User: What is the target, and where does the binder sit on it? These are my starting sequences.

Target: MYPNDGFRELERQECLRLLAQVPVGRIVHTRQALPAVLPVNFSLDSDGAVLLCTSAASELARAVDGTVVAFEVDEVDAVTHSGWSVVVTGAATVVRDPDEHERLTRTGPRSWAPSPEEVFVRIEPELITGRELVGGRSLYGVRLSP

Binder: MTLYEMAQVLWASMIRKARLGLTEDEHREVSRIYRAFVDAAKRGDDRGGEEALRRLRVALDRIEASKQ

Backbone model:
Amino acid sequence: MYPNDGFRELERQECLRLLAQVPVGRIVHTRQALPAVLPVNFSLDSDGAVLLCTSAASELARAVDGTVVAFEVDEVDAVTHSGWSVVVTGAATVVRDPDEHERLTRTGPRSWAPSPEEVFVRIEPELITGRELVGGRSLYGVRLSP
Amino acid sequence: MTLYEMAQVLWASMIRKARLGLTEDEHREVSRIYRAFVDAAKRGDDRGGEEALRRLRVALDRIEASKQ
Repeated sequence: MYPNDGFRELERQECLRLLAQVPVGRIVHTRQALPAVLPVNFSLDSDGAVLLCTSAASELARAVDGTVVAFEVDEVDAVTHSGWSVVVTGAATVVRDPDEHERLTRTGPRSWAPSPEEVFVRIEPELITGRELVGGRSLYGVRLSP
Repeated sequence: MTLYEMAQVLWASMIRKARLGLTEDEHREVSRIYRAFVDAAKRGDDRGGEEALRRLRVALDRIEASKQ
């Protein structure tokens, strides 16, 4: 059971619904034995997988291909001190199937920095976890700021 | 532990794994344990999930010792 910190754990369906409302998240992975975090725009595939678009020249695609990553999305209102955070954990792969690549070129996410050689990264939704900040101030929110 | 708490432990282990510089065989072993964790989580099997995290910690401890 959680400590009384003002957070509520979200069920998978609630997390999926929230993920569909926000087009930007943060891919979290390890690079050279350190955590690395990069904000990216994303979309959800019909099966709940996270889809990113990046440049083929980008180190991101090579760094995450074949590894387990996290993808975090949140929405927090600083005035009401309410909001939520969802993390998708799973294997990331670069999309190599030409038919799937072509589909994603038409219907998938767009990079904010377009390039002539786009690649797509797919993150399998192997674990989905989330928390909601349930009204008012949270003592944990204050303590997590040292 | 809840699923949220187990995911936090998993991520601590993934950071540790990256620091240890696993061989190909070690990566396969760790990946198998990760898959066991995911499978348990999908079934709602909290005991299975916790056991997989214990196995992961034990494997990483052994691997770390082998690199001294």

Advisor: The target is a NimA-like FMN-containing flavoprotein from Streptomyces, in the pyridoxamine 5'-phosphate oxidase superfamily. The site for this 68-residue minibinder is a surface of beta strands and adjoining loops. All structures and binding effects here are computed; no binder was made or tested.

Each variant edits the incumbent, the best binder so far, and is compared with it.

User: Could Y4L give the binder a tighter hold?

Advisor: No, the predicted hold is looser. Leucine replaces an aromatic ring in helix 1, but neither design is placed reliably on the target, so contacts cannot explain the loss.

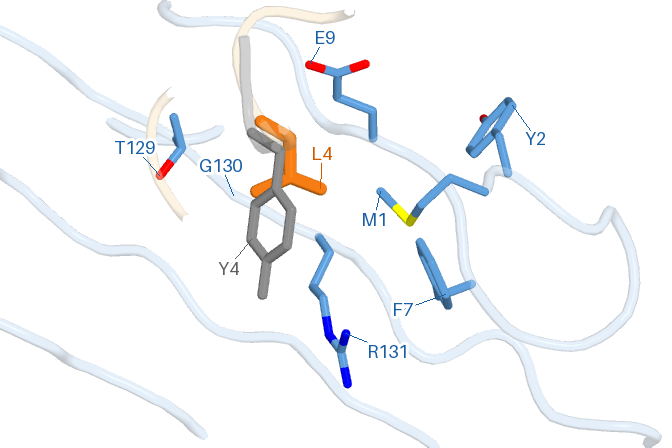
Y4L is shown with the old side chain gray, the new one orange, and target residues, including Glu9, Thr129 and Arg131, blue. The close-ups each come from a single predicted structure, whose polar contacts are dashed; the text goes by what most predictions agree on, which may be fewer bonds.

User: What does I15R do to the strength of the complex?

Advisor: Nothing notable is predicted. Helix 1 trades a hydrophobic side chain for a positive one, and the binder's position stays uncertain. The start remains the incumbent.

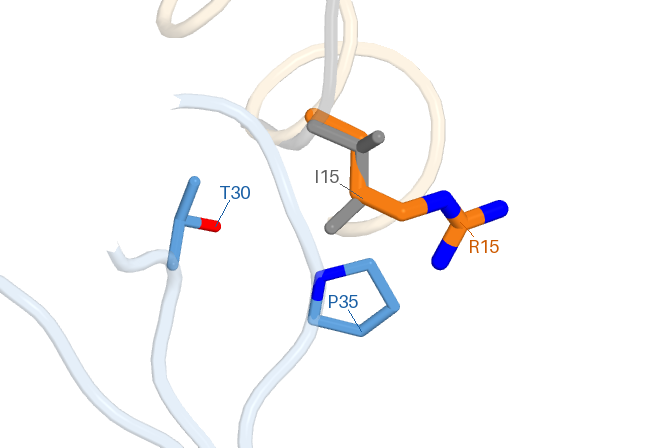
I15R is shown with target Thr30 and Pro35.

User: Is the variant with S31N and Y34M worth synthesizing for tighter binding?

Advisor: Yes, it is predicted to bind far better and becomes the incumbent. The binder now has a well-defined position. In its helix 2, Asn31 lies against target Thr67 and hydrogen-bonds to the backbone of target Val68, while Met34 rests on target Thr30 and Val68. Asparagine may reach farther than serine, and flexible methionine may fit better than tyrosine, but neither edit can be credited alone.

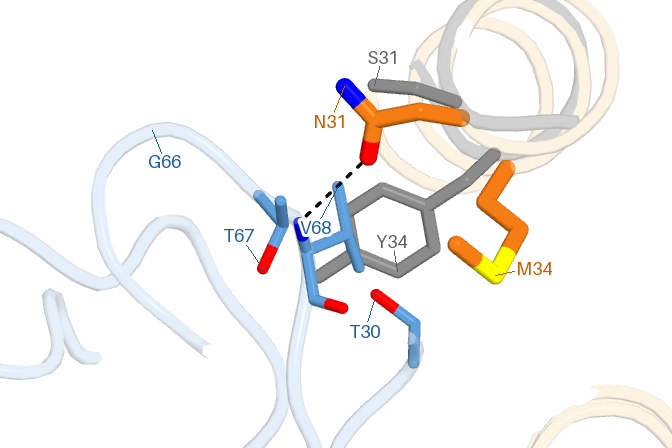
S31N and Y34M are shown with target Thr30, Thr67 and Val68, the old binder overlaid on the new pose.

User: Could T2S tighten the hold?

Advisor: No, the modelled hold is far looser. Binder Thr2, in the opening loop, hydrogen-bonds to target Glu9 and nestles against it. Serine keeps a hydroxyl, yet the placement becomes unreliable, suggesting that threonine's methyl group helps with packing or orientation.

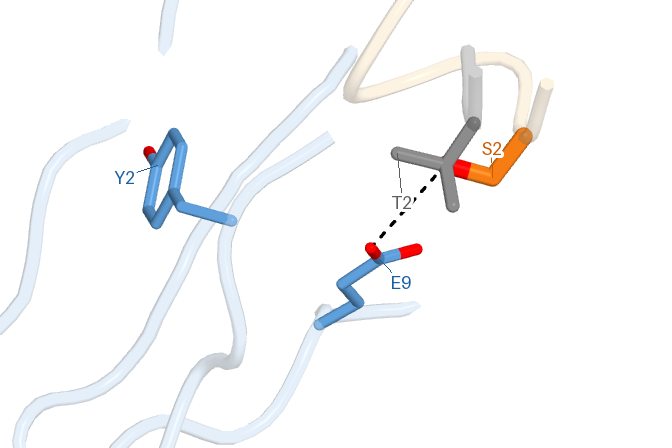
T2S is shown with target Tyr2 and Glu9.

User: What does I15R do to the complex on this incumbent?

Advisor: It is predicted to strengthen it and is carried forward. Binder Ile15 only grazes target Val28, Ala36 and Val37, whereas Arg15 settles against Val37, perhaps through its longer reach. Binder Trp11 also gains contact with target Ala70. An edit that is neutral in one background can help in another.

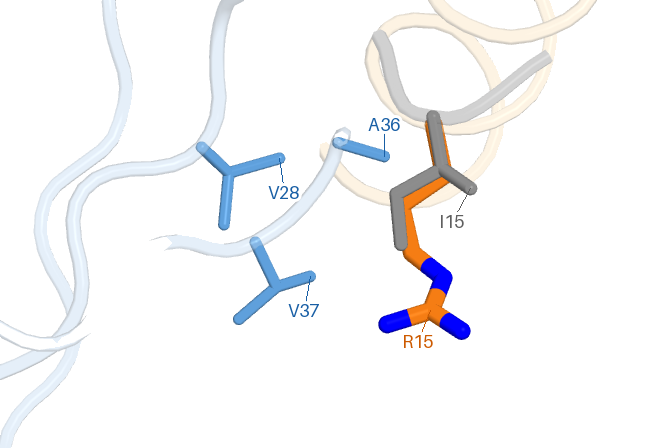
I15R is shown with target Val28, Ala36 and Val37.

User: Is the L10Y variant worth making?

Advisor: No, it is expected to bind far worse. Binder Leu10, in helix 1, just brushes target Thr89. With tyrosine no dependable arrangement emerges, possibly because the larger ring lacks room.

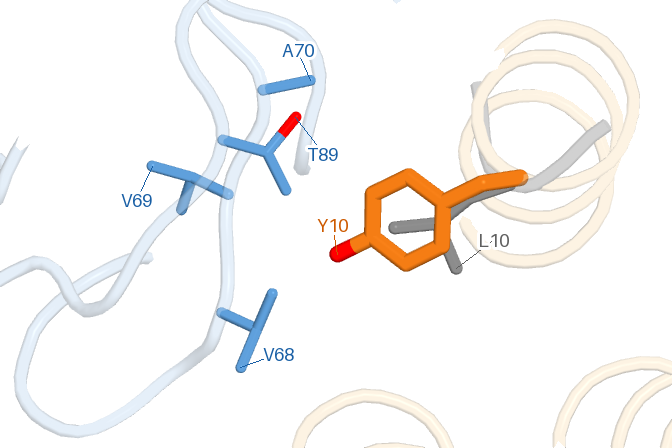
L10Y is overlaid on the earlier pose, with target Val68, Ala70 and Thr89.

User: Could M14R with N31E give a tighter hold?

Advisor: No, a far looser one is predicted. Binder Met14 covers target Val28, Val68, Val69 and Ala70, and binder Asn31 hydrogen-bonds to the target backbone at Gly66 and Val68. The variant has no clear placement. Arginine brings charge to a hydrophobic patch and glutamate lacks asparagine's hydrogen-bond donor, so either could be responsible.

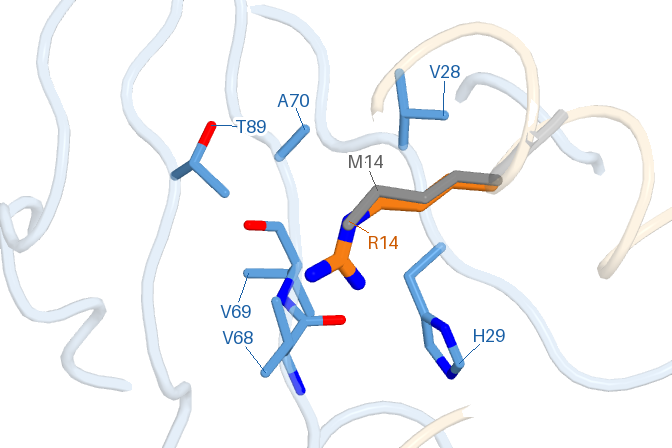
M14R is overlaid on the earlier pose, with target Val28, Val68, Val69 and Ala70.

User: What do L10M and V38E do to the complex?

Advisor: They weaken it greatly in the prediction, leaving its geometry uncertain. Binder Leu10 hardly meets the target, but Val38, in helix 2, sits against target Glu126 and Leu127. A glutamate there may be repelled by Glu126, though L10M could also contribute.

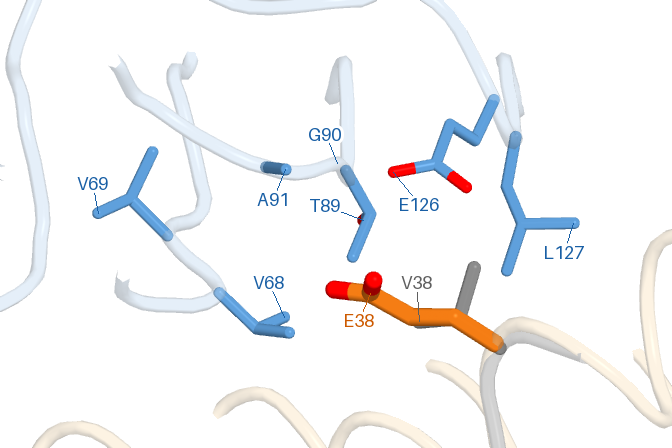
V38E is overlaid on the earlier pose, with target Glu126 and Leu127.

User: Is the variant with R15V and D39N worth synthesizing?

Advisor: No, predicted binding is far worse. Binder position 15 shifts its contact from target Val37 to Val28. Binder Asn39 removes a negative charge near target Glu126 but makes no lasting contact, and binder Glu24 loses its salt bridge to target Arg31. That loss may matter, but the edits' effects cannot be separated.

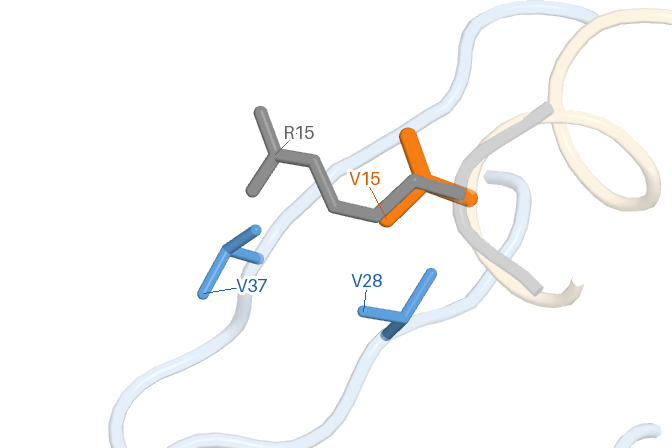
R15V is shown with target Val28 and Val37.

User: Could A18I with F37M tighten the hold?

Advisor: No, the computed hold is far looser. Binder Ala18 contacts target Ala36, and binder Phe37 lies on target Leu127; the variant cannot be positioned reliably. Crowding by isoleucine, loss of the aromatic surface, or both could explain it.

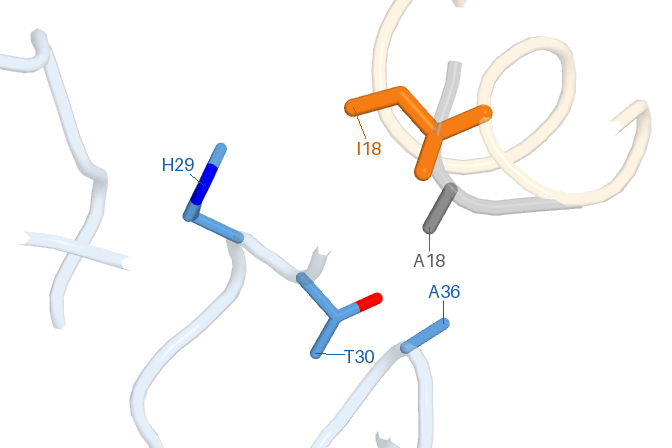
A18I is overlaid on the earlier pose, with target His29, Thr30 and Ala36.

User: What does Y4Q do to the strength of the complex?

Advisor: It is predicted to weaken it sharply. Binder Tyr4 spans target Glu9, Thr129, Gly130 and Arg131, while glutamine keeps only Glu9 and Arg131. Binder Gln8 gains a hydrogen bond to Arg131, but binder Met14 loses target Val68. The ring's broad face seems hard to replace.

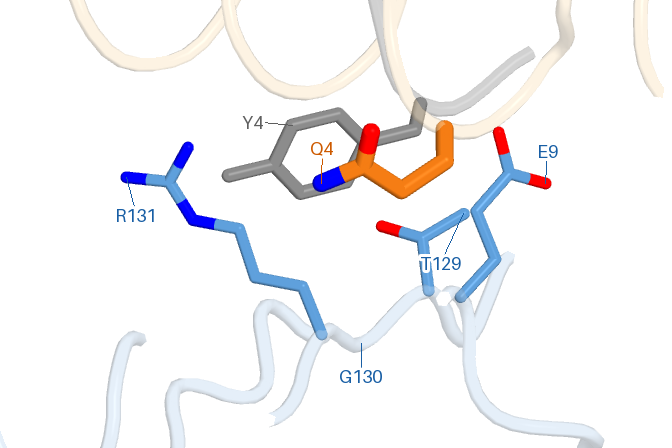
Y4Q is shown with target Glu9, Thr129, Gly130 and Arg131.

User: Is the T2D variant worth making?

Advisor: No, it is expected to bind far worse. The hydrogen bond to target Glu9 gives way to two neighbouring negative charges, which probably repel. Binder Tyr4 and Met14 lose contact with target Glu9 and Val68 respectively, although binder His27 gains a hydrogen bond to target Thr30.

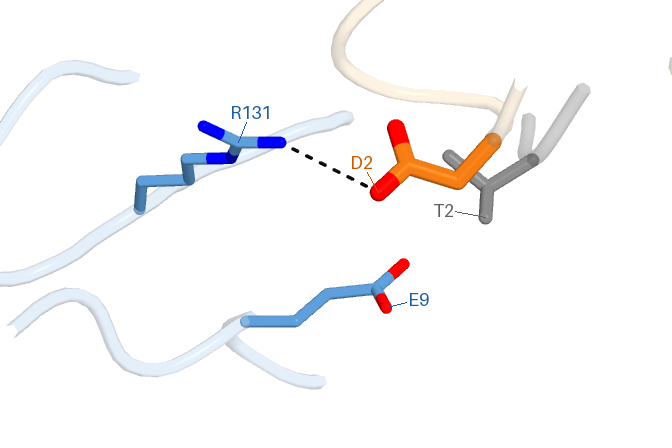
T2D is shown with target Glu9 and Arg131.

User: Could Y4N give a tighter hold?

Advisor: No, the predicted hold is looser. Asparagine still touches target Glu9, Thr129 and Arg131, and hydrogen-bonds to the backbone of Gly130. However, binder Met14 loses target Val68, Val69 and Ala70, so the shorter side chain may change how helix 1 sits.

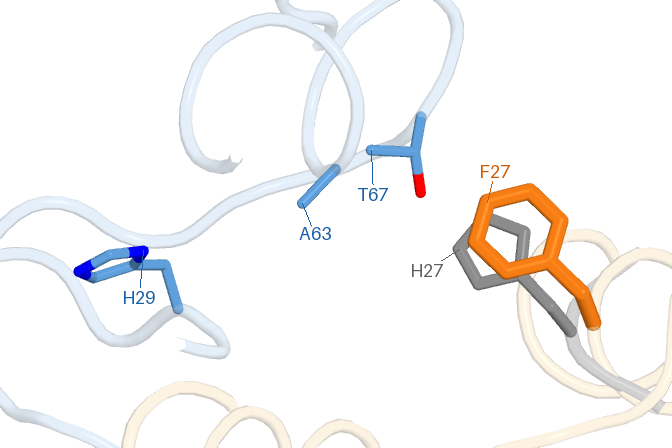
H27F is shown with target His29, Ala63 and Thr67.



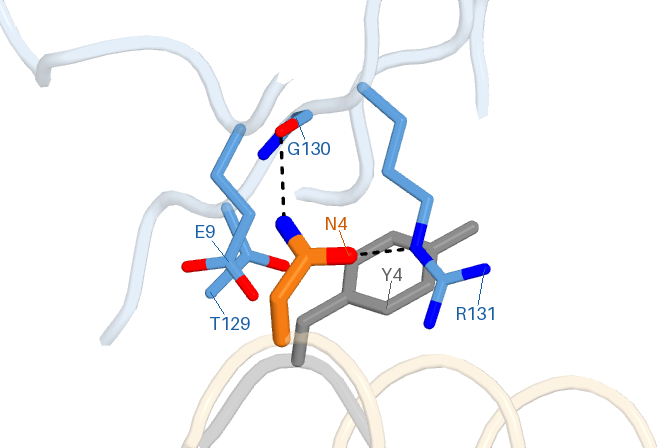
Y4N is shown with target Glu9, Thr129, Gly130 and Arg131.

User: Just before Y4N in the series comes R15A with H27F, on the same incumbent. What does that pair do to the complex?

Advisor: It greatly weakens the modelled complex, and no trustworthy placement remains. In the incumbent, binder Arg15 meets target Val37 and binder His27 meets target Thr67. Alanine gives up reach and phenylalanine gives up polarity; either change may be costly.

User: Is the W11V variant worth synthesizing?

Advisor: Yes, it is predicted to bind better and becomes the incumbent. Binder Trp11, in helix 1, covers target Val28, Ala70 and Glu72. Valine keeps only Val28, but binder Arg15 now forms a salt bridge with Glu72. The smaller side chain plausibly makes room for that charge pair.

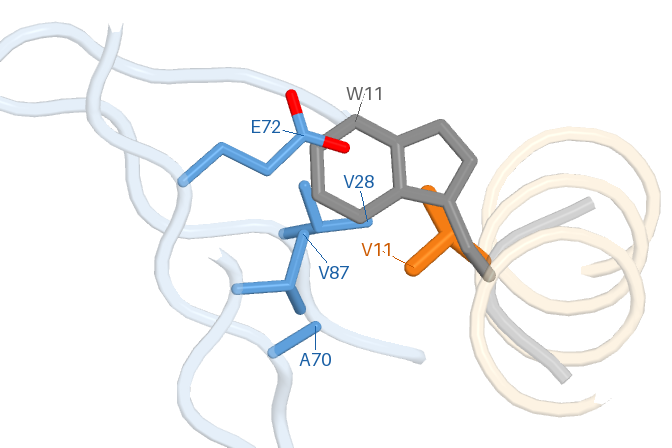
W11V is shown with target Val28, Ala70 and Glu72.

User: Could M34R tighten the hold?

Advisor: No, the computed hold is far looser. Binder Met34 rests on target Thr30 and Val68, while the arginine variant finds no settled position. Burying a charge at this largely nonpolar contact is probably unfavorable.

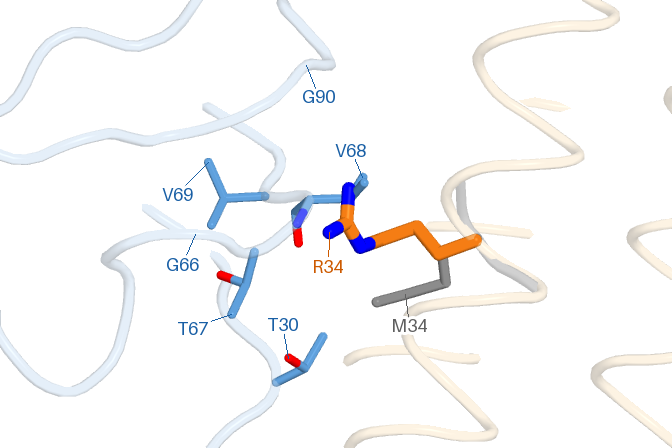
M34R is overlaid on the earlier pose, with target Thr30 and Val68.

User: What does V38Y do to the complex?

Advisor: It is predicted to weaken it greatly, and the placement becomes doubtful. The binder's compact Val38 fits against target Glu126 and Leu127, where tyrosine may be too bulky.

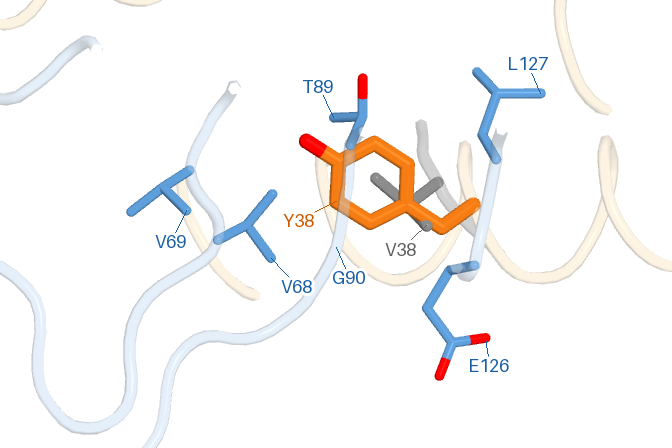
V38Y is shown with target Glu126 and Leu127.

User: Is the K17A variant worth making?

Advisor: Yes, better binding is predicted, and the edit is kept. Binder Lys17, in helix 1, hydrogen-bonds to the side chain and backbone of target Thr30; alanine simply rests against it. Binder Ala18 shifts from target Ala36 to Thr30, binder His27 gains a hydrogen bond to Thr30, and binder Arg15 moves from target Val37 to Val28. Trimming lysine may let the helices settle better around this loop.

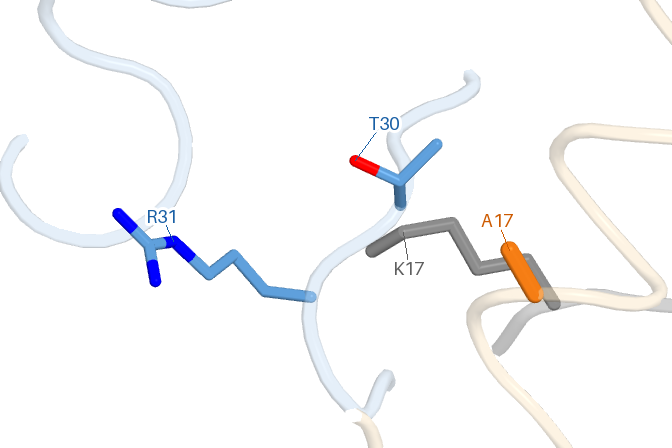
K17A is shown with target Thr30 and Arg31.

User: Could A18N give a tighter hold?

Advisor: No, the predicted hold stays similar, and the incumbent stands. Asparagine keeps target Thr30 and adds contact with Ala36 and a hydrogen bond to the backbone of Arg31, but binder Arg15 loses target Val28. The gains and the loss may cancel.

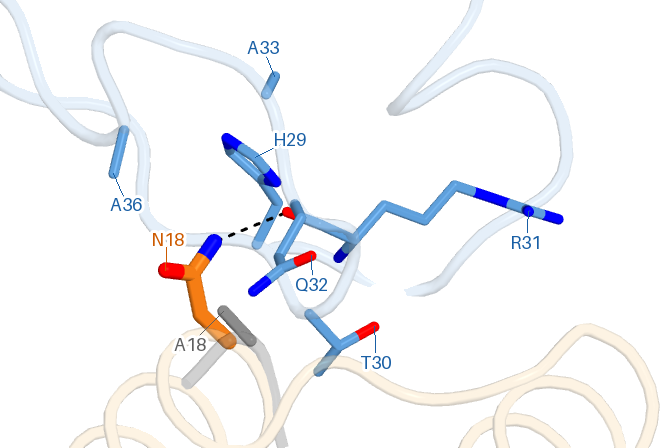
A18N is shown with target Thr30, Arg31 and Ala36.

User: Which design is best overall?

Advisor: The one carrying W11V, I15R, K17A, S31N and Y34M, which is predicted to bind far better than the start, with a confidently modelled interface.

Its sequence is: MTLYEMAQVLVASMRRAARLGLTEDEHREVNRIMRAFVDAAKRGDDRGGEEALRRLRVALDRIEASKQ

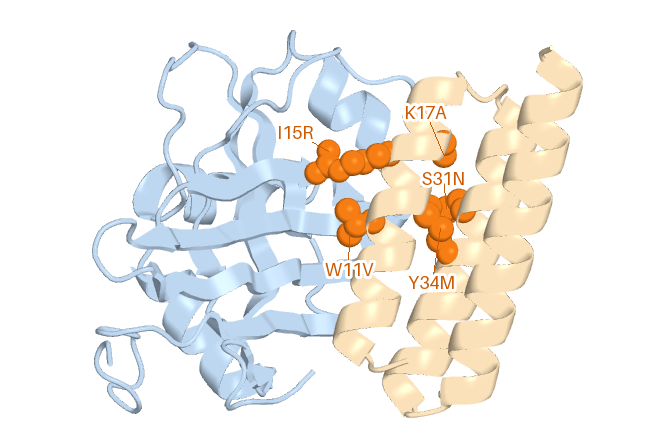
The final complex shows the target in pale blue and the binder in pale orange, with side chains that differ from the start as orange spheres.

User: What does this target want from a binder?

Advisor: The predictions favor a nonpolar centre, with binder Met14 and Met34 over the target surface around Val28, Thr30 and Val68, and binder Phe37 and Val38 on target Leu127. Alongside, binder Asn31 offers an amide to the target backbone. Near the binder's N-terminus they favor Thr2, hydrogen-bonded to target Glu9, and aromatic Tyr4, spread across target Thr129 to Arg131.

Small side chains are favored at binder positions 11 and 17, apparently letting neighbours engage. Salt bridges join binder Arg15 to target Glu72, binder Glu24 to target Arg31, and binder Arg35 and Lys42 to target Glu126.

In the binder, the predictions disfavor serine or aspartate at position 2, losing the ring at 4, tyrosine at 10 or 38, and arginine at 34. Charges at 14, 31 and 38 also look risky, though that evidence comes only from paired edits.